Nanobody swaps against a phage tail assembly chaperone

A phenylalanine projected from a helix of the target, offering a broad, nonpolar ring for a binder to close around. The target was a tail assembly chaperone from an unclassified member of the Caudoviricetes, possibly a single domain of it, and the binder was a 118-residue nanobody. All structures, and all verdicts on binding, were computed rather than measured.

Target sequence: MSQNTSTGTVLTGAGIDFFFKRRIISAFEIEARGMKMNRGPSALQQVKMLGLVPENSRSKKNGLKAIVAHIKELDPNYEPSENVKKLMA

Starting nanobody: QVQLVESGGGLVQPGGSLRLSCAASGFTLSSYFVNWYRQVPGQGLEWVTSIDSGGNTYYADSVKGRFTVSRDNPKSTVSLQMNSLKPEDTGVYYCMADPEYGGSPTHWGQGTQVTVSS

Predicted starting complex, target first:
């Protein structure tokens, strides 16, 4: 019997926050490939929920740029993937 | 050439177990954020679990306590141990490697089918 605990290693709050924000970038990549994430907010909606773009923004490109810039503020060593760079160009 | 390949899928009865593997060749996984997604019939992709380069693990609520992700950096592999499988876990499982600190490409495998059925 056992359910593993939710984590074998627990990150600090900053590490957990960084992880969730990195998943938003992955959601943009998934959507750009023509695939859909399961029900829930789109990648752009998640960026809006973080307050990084205006609520009425409709630009996925600007949303992606905003979350990338935000992650670089949190971790200056972060470099977006080649795939993400293409989506922002 | 660079390749990321999933393996270990198959047909299993409810309550059974499977161990998936995600193997990199042509590059090193040690600096990558590795993610597992699944595509469940009738729905889009669902995030399942992730493991970062430091070994920290993250799980979707639907799999916590049943799935365990691990990495073996010398072998350039990530494994997903799936226990107590349910019909709802049926789907194609993809691994995806995302460079944590580099401008390298993301890498996707082609997927491995997991079917949980009586």
């Amino acid at each position: 019997m056992s359910q593993n605990t939710s984590t074998g290693t627990v990150l600090t709050g900053a590490g957990i926050d960084f992880f969730f924000k990195r998943r938003i970038i992955s959601a943009f990549e998934i959507e750009a490939r023509g695939m859909k994430m399961n029900r829930g907010p789109s990648a752009l909606q998640q960026v809006k929920m973080l307050g990084l773009v205006p609520e009425n923004s409709r630009s996925k490109k600007n949303g992606l740029k905003a979350i990338v810039a935000h992650i670089k503020e949190l971790d200056p060593n972060y470099e977006p993937s080649e795939n993400v760079k293409k989506l922002m160009a | 050439q660079v390749q990321l390949v999933e393996s270990g899928g198959g047909l299993v009865q409810p309550g059974g177990s499977l161990r998936l593997s995600c193997a990199a060749s042509g590059f090193t996984l040690s600096s990558y954020f590795v993610n597992w997604y699944r595509q469940v019939p009738g729905q889009g992709l669902e995030w399942v679990t992730s493991i970062d380069s430091g070994g920290n693990t993250y799980y979707a609520d639907s799999v916590k306590g049943r799935f365990t992700v691990s990495r073996d950096n010398p072998k350039s592999t990530v494994s997903l141990q799936m226990n107590s499988l349910k019909p709802e876990d049926t789907g194609v499982y993809y691994c995806m490697a995302d460079p944590e600190y580099g401008g390298s490409p993301t890498h996707w495998g082609q997927g491995t089918q997991v079917t949980v059925s009586s």

Residues were numbered sequentially along each chain, not by an antibody scheme. That phenylalanine, target Phe19, was initially surrounded by binder Phe33, Trp47, Ser50 and Tyr58. Framework residues Tyr37, Leu45 and Trp108 covered target Ile30, while the binder's CDR3 loop ran from target Arg22 to the stretch between Asn77 and Asn83. Each variant was made from, and compared with, the best design so far, called the baseline.

1. The pair p.Phe33Tyr and p.Glu100Leu brought a large predicted loss. Binder Phe33 in CDR1 had rested on target Phe19, and Glu100 in CDR3 had grazed target Arg22 and Tyr78. The variant could not be placed reliably on the target. Removing an acid near an arginine may have hurt, but no new contacts were available to support that reading.

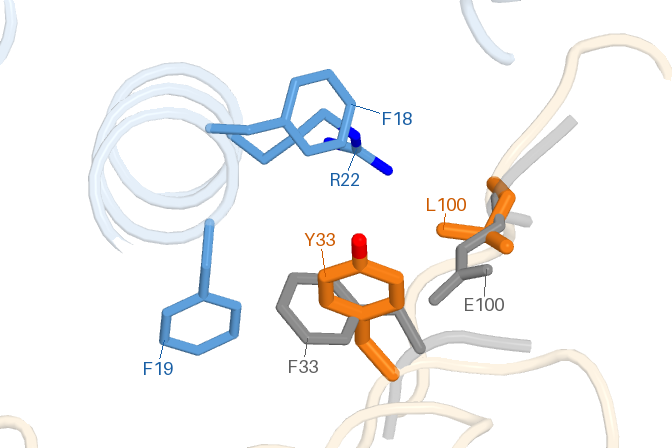
The swaps p.Phe33Tyr and p.Glu100Leu near target Phe19 and Arg22, with old side chains gray, new ones orange and target residues blue. These views use one predicted model apiece and draw its polar contacts as dashes; the text counts only contacts that most of the models share.

2. Combining p.Phe33Tyr with p.Tyr59Asn left the prediction essentially unchanged, and the baseline stayed. Binder Tyr33 kept target Phe19 and also reached Arg22, while CDR2 position 59 had no consistent contact in either form. The added hydroxyl seemed tolerable, which cast suspicion on Leu100 in the previous variant.

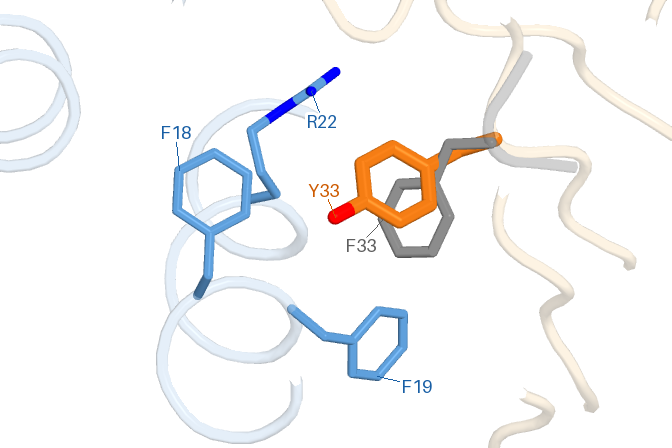
The swap p.Phe33Tyr beside target Phe18, Phe19 and Arg22.

3. On its own, p.Asp98Glu came out ahead in the prediction. Binder Asp98 in CDR3 had formed a salt bridge with target Arg22 but sat near the like charge of target Glu29. Glu98 kept the bridge, hydrogen-bonded to target Ser26 and avoided Glu29 in this model, so its extra methylene probably placed the carboxylate better. Binder Trp47 also gained contact with target Phe20. Glu98 was carried forward.

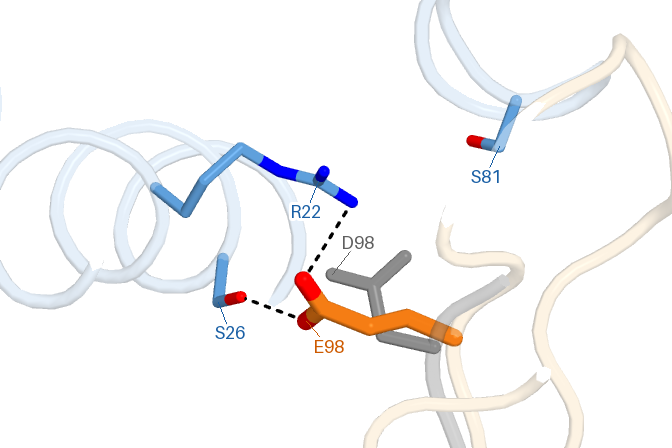
The swap p.Asp98Glu with target Arg22, Ser26 and Ser81.

4. A predicted loss followed p.Phe33Tyr, p.Gly103Leu and p.Pro105Lys. Either ring at binder position 33 lay against target Arg22. In CDR3, Leu103 leaned on target Lys85 in place of glycine's backbone hydrogen bond to Glu82, and Lys105 only brushed Glu82, where proline had packed. A looser fit of the loop was plausible, though no swap was isolated.

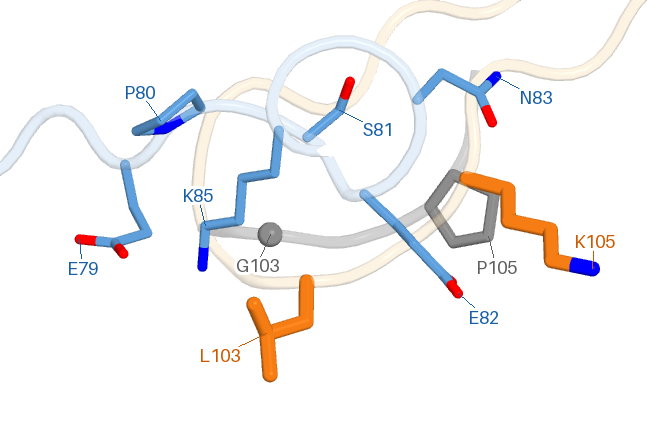
The swaps p.Gly103Leu and p.Pro105Lys near target Glu82, Asn83 and Lys85.

5. With p.Glu98Ser and p.Glu100Gln, the design fell far behind in the prediction. Binder Glu98 had engaged target Arg22 and Ser26, and Glu100 had made a backbone hydrogen bond to Arg22. No trustworthy complex emerged. Neutralizing both acids may have left the arginine without a charge partner.

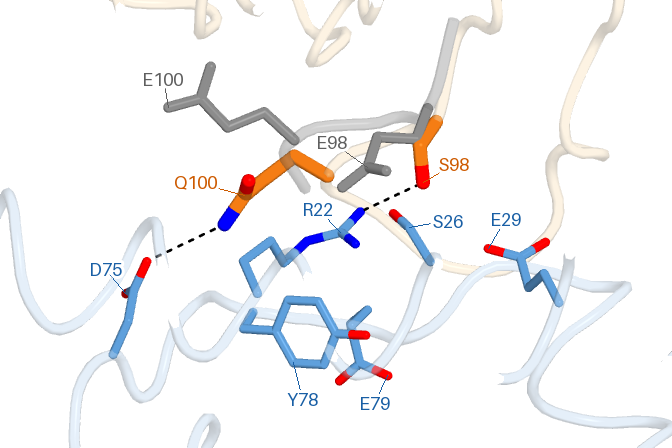
The swaps p.Glu98Ser and p.Glu100Gln near target Arg22, Ser26 and Tyr78.

6. The variant carrying p.Gly103Pro, p.Ser104Gly and p.Pro105Glu drew level in the prediction and was not kept. Binder Pro103 traded the backbone bond to target Glu82 for contact with Glu79, Gly104 preserved its position's backbone bond to Glu82, and Glu105 hardly met the target. Binder Glu98 lost its salt bridge to target Arg22. The contacts did not explain why these losses cost so little.

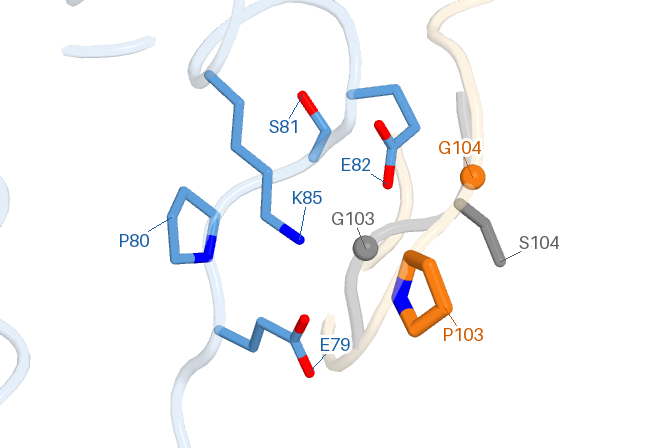
The swaps p.Gly103Pro and p.Ser104Gly beside target Glu79 and Glu82.

7. Together, p.Glu100Pro and p.Gly103Glu gave a predicted loss. The original binder residues had made backbone hydrogen bonds to target Arg22 and Glu82, respectively, and the variant's placement was too uncertain to read. Proline might have distorted the loop, or the new acid might have been repelled by target Glu79 and Glu82.

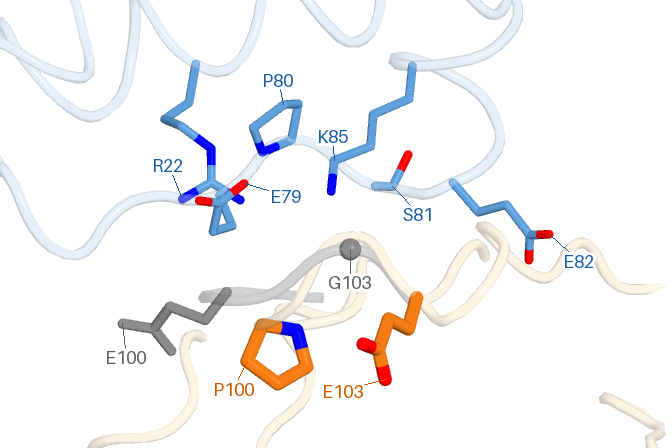
The swaps p.Gly103Glu and p.Glu100Pro with target Arg22, Glu79 and Glu82.

8. The swaps p.Gly103Ser and p.Pro105Glu came out behind in the prediction. Binder Ser103 touched target Glu79 instead of bonding to Glu82. Binder Glu105 packed against target Ser81 and Glu82 and hydrogen-bonded to the latter's backbone, but brought like charges together. That repulsion may have contributed, as may the lost contact between binder Pro99 and target Ser81.

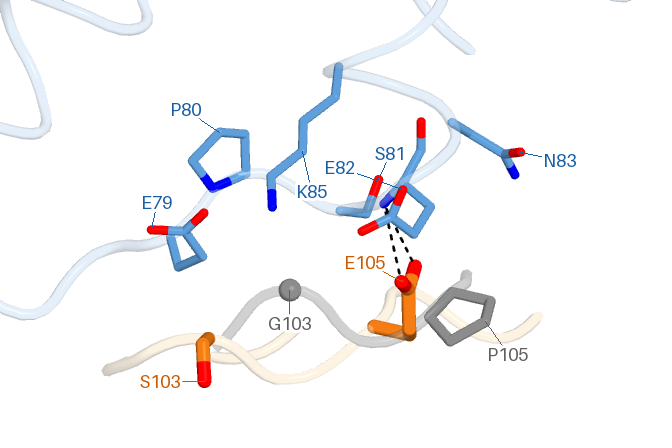
The swaps p.Gly103Ser and p.Pro105Glu near target Glu79, Ser81 and Glu82.

9. Tested alone, p.Gly103Tyr produced a predicted loss. The new ring lay on target Glu79, the backbone bond to target Glu82 disappeared, and binder Pro105 lost its contact with Glu82 too. Glycine permits backbone angles that most residues resist, so the loop's shape may have mattered more here than added surface.

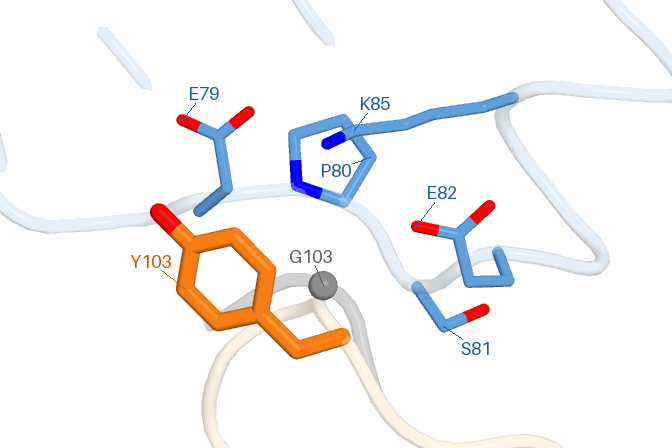
The swap p.Gly103Tyr beside target Glu79 and Glu82.

10. The prediction put p.Gly102Thr with p.Pro105Gly behind the baseline. Binder position 102 skimmed target Glu79 to Ser81 both before and after. Gly105 gave up proline's packing on target Glu82, and binder Ser104 lost its backbone bond to that residue. Replacing a rigid ring with glycine probably loosened this segment, although Thr102 could have shared the blame.

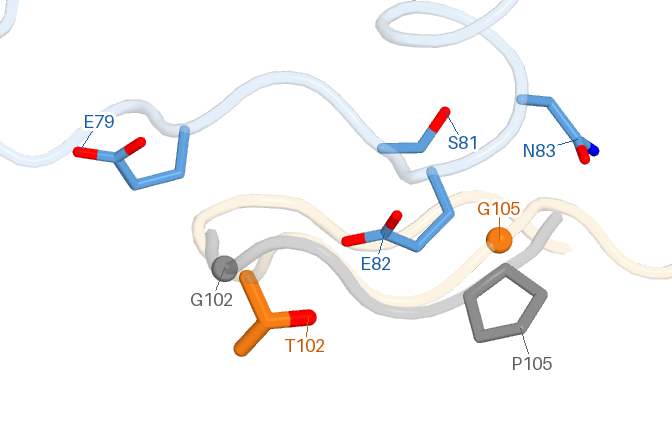
The swaps p.Gly102Thr and p.Pro105Gly near target Glu79, Ser81 and Glu82.

11. For p.Glu98Trp with p.Gly103Lys, the predicted loss was large. Binder Glu98 had bonded to target Arg22 and Ser26, and Gly103 to target Glu82, but the variant yielded no dependable arrangement. A bulky indole seemed ill suited to the polar site, and the simultaneous loss of glycine may have added to the cost.

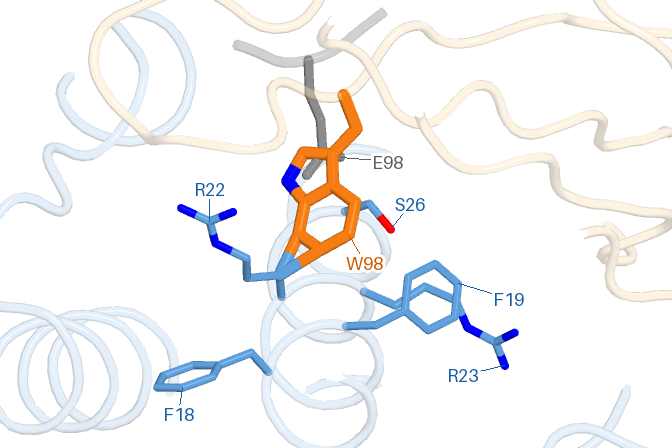
The swap p.Glu98Trp among target Arg22, Arg23 and Ser26.

12. Pairing p.Tyr58Val with p.Pro105Phe yielded a predicted gain. In CDR2, the smaller, branched Val58 kept target Leu11 and Phe19 and added Ile16. In CDR3, Phe105 extended the packing from target Glu82 to Asn83. Binder Asp52 now met target Phe19 as Trp47 left it, binder Met96 met target Ser26, and Gly103 lost its backbone bond to target Glu82. Better nonpolar fit at either swapped position could have explained the gain, and both swaps entered the baseline.

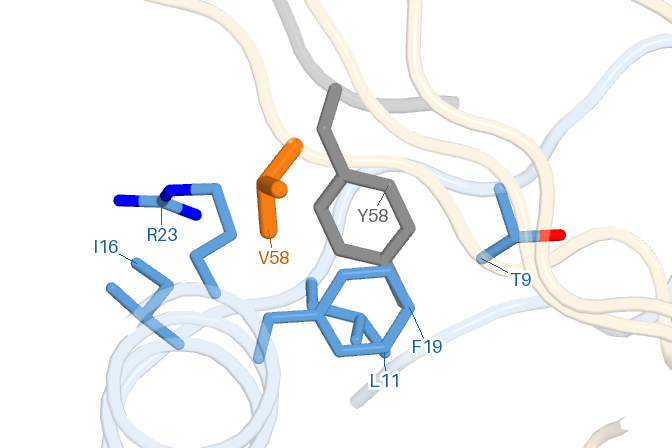
The swap p.Tyr58Val with target Leu11, Ile16 and Phe19.

13. The combination of p.Val58Gln and p.Pro99His finished far behind in the prediction. Binder Gln58 kept target Phe19 and hydrogen-bonded to Arg23 but abandoned Leu11 and Ile16. Binder His99 exchanged packing on target Ser81 for a backbone bond to Arg22, while binder Met96 and Glu98 lost their contacts with target Ser26. New hydrogen bonds, including backbone ones to target Glu79, apparently could not repay the lost fit.

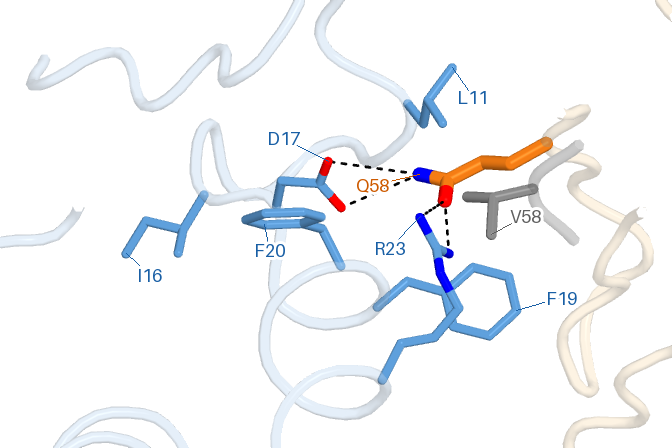
The swap p.Val58Gln near target Leu11, Ile16, Phe19 and Arg23.

14. A predicted loss accompanied p.Tyr59Thr and p.Tyr101Ser. Binder position 59 lost its faint contact with target Val10. Binder Tyr101 had lain against target Asn77, whereas Ser101 hydrogen-bonded to the backbone of Asn77 and Glu79. Such bonds must displace bonds to water, so they may have been worth less than the aromatic surface removed.

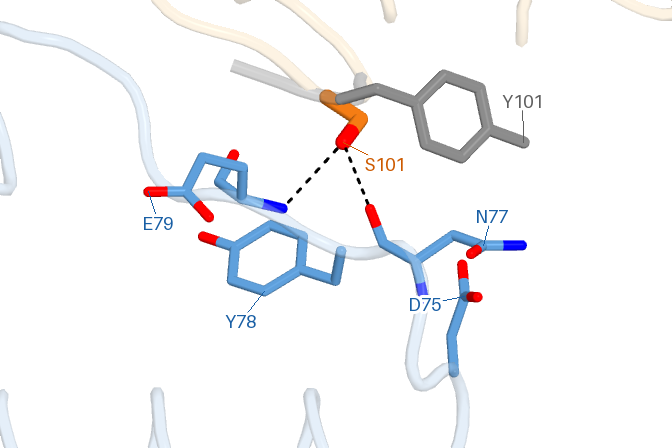
The swap p.Tyr101Ser beside target Asn77 and Glu79.

15. The set p.Asn56Tyr, p.Tyr101Trp and p.Ser104Gly landed behind in the prediction. In CDR2, position 56 switched from target Leu11 to Phe19, and binder Val58 lost Leu11 as well. Binder Trp101 scarcely reached target Asn77, while Gly104 retained the backbone bond to target Glu82. The larger side chains seemed to disturb existing packing, though their effects could not be separated.

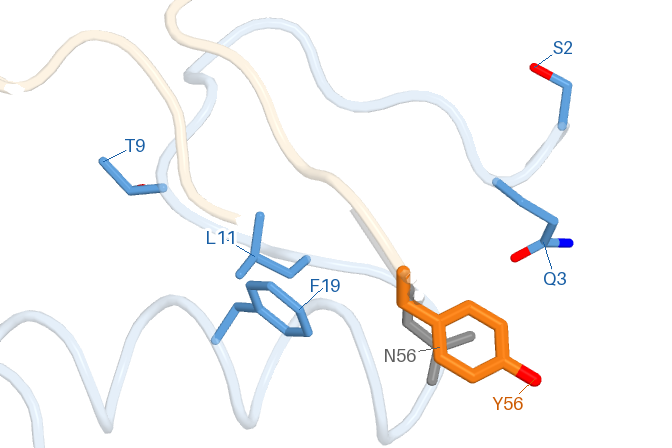
The swap p.Asn56Tyr with target Leu11 and Phe19.

16. Introducing p.Asp52Ile and p.Glu98His led to a large predicted loss. Ile52 in CDR2 touched target Phe19, as aspartate had. Binder His98 hydrogen-bonded to target Ser26 and Glu29 but lacked the salt bridge to Arg22. Every variant that removed the acid at position 98 had fallen far behind, suggesting that its charge mattered, although each also carried another swap.

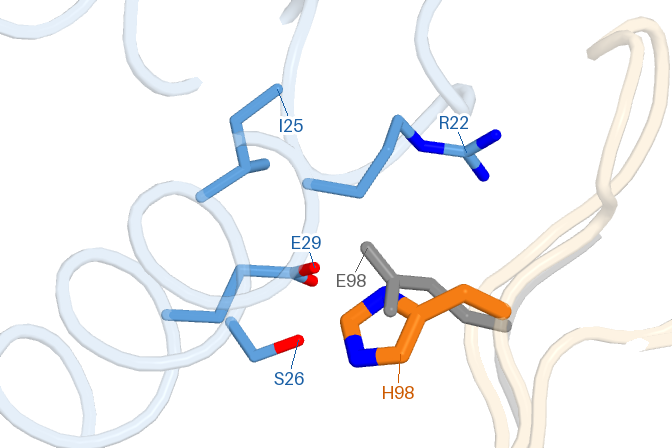
The swap p.Glu98His among target Arg22, Ser26 and Glu29.

17. With p.Ser50Thr, p.Tyr101Ser and p.Thr106Ser, the result was a predicted loss. Binder position 50 stayed on target Phe19, and Ser101 again replaced ring packing with bonds to the target backbone. Binder Ser106 kept the hydrogen bonds to target Glu29 and Asn83 but, lacking threonine's methyl group, no longer packed against Glu29. Thinner packing along CDR3 was a possible cause.

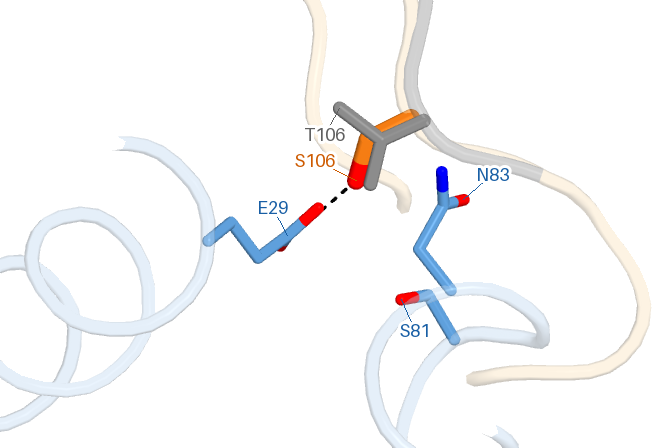
The swap p.Thr106Ser near target Glu29, Ser81 and Asn83.

18. The variant with p.Ser31Asn, p.Glu100Asp and p.Ser104Gly moved ahead in the prediction. Binder Glu100 had only grazed target Arg22, but the shorter Asp100 formed a salt bridge with it, despite lying near target Asp75. Binder Glu98 relinquished its own bridge. Position 31 in CDR1 had no lasting contact either way, and Gly104 kept the backbone bond to target Glu82. Binder Asn35 and Thr106 gained hydrogen bonds to target Ser26 and Ser81, respectively. The rearranged polar network was a plausible explanation, though no single swap could be credited. All three were carried forward.

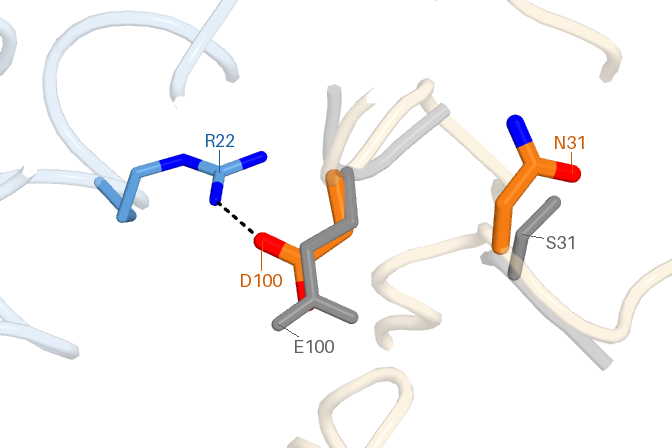
The swaps p.Glu100Asp and p.Ser31Asn with target Arg22.

19. The single swap p.Asp52Met registered a predicted loss. Binder Met52 kept target Phe19 and added Leu11, and binder Trp47 regained target Phe19 and Phe20. However, binder Phe33 left Phe19, and binder Asn35 and Met96 lost target Ser26. The longer side chain seemed to gain local contact by shifting the rest of the interface.

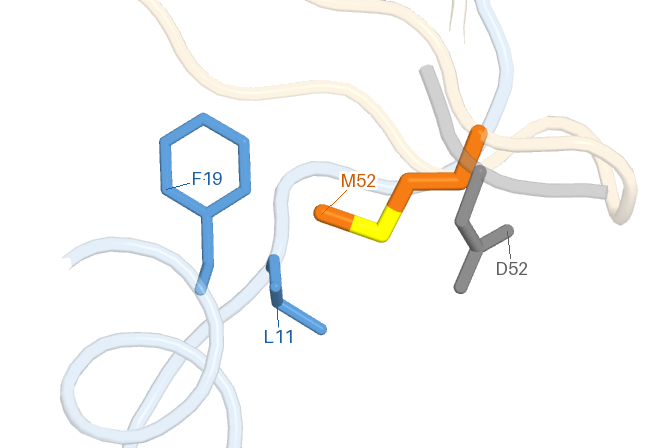
The swap p.Asp52Met beside target Leu11 and Phe19.

The best design overall was variant 18, which stood far ahead of the start in the prediction and had a confidently modelled interface. It carried p.Ser31Asn, p.Tyr58Val, p.Asp98Glu, p.Glu100Asp, p.Ser104Gly and p.Pro105Phe.

Final nanobody: QVQLVESGGGLVQPGGSLRLSCAASGFTLSNYFVNWYRQVPGQGLEWVTSIDSGGNTVYADSVKGRFTVSRDNPKSTVSLQMNSLKPEDTGVYYCMAEPDYGGGFTHWGQGTQVTVSS

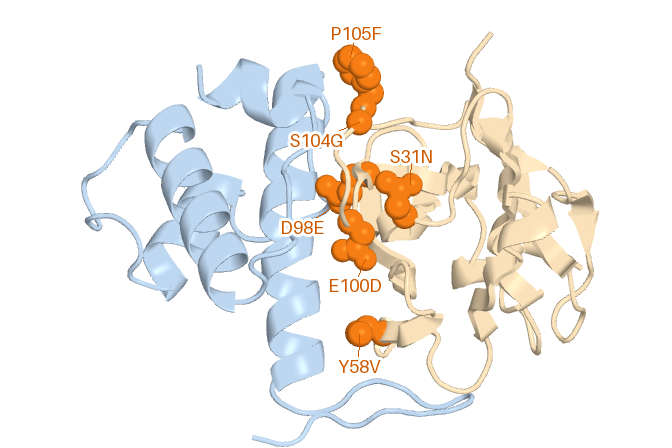
The whole final complex, with the target pale blue, the binder pale orange and side chains that differ from the start as orange spheres.

Facing target Arg22 and Ser26, the predictions favored acids in CDR3. Glutamate at binder position 98 was the only swap to show a gain on its own, and aspartate at 100 supplied the final salt bridge. Around target Leu11 and Phe19, they favored a design with an aromatic ring at binder position 33 and a compact, nonpolar valine at 58. Framework Tyr37, Leu45 and Trp108 covered target Ile30 at both start and finish, but were never varied.

Along target Asn77 to Asn83, the favored loop had proline at 99, tyrosine at 101, glycine at 103, phenylalanine at 105 and threonine at 106, with either serine or glycine supplying the backbone bond at 104. Most of these preferences came from combined swaps and remained tentative. The predictions disfavored variants that removed the acid at 98, put bulky side chains at 103 or 52, or traded established packing for extra hydrogen bonds.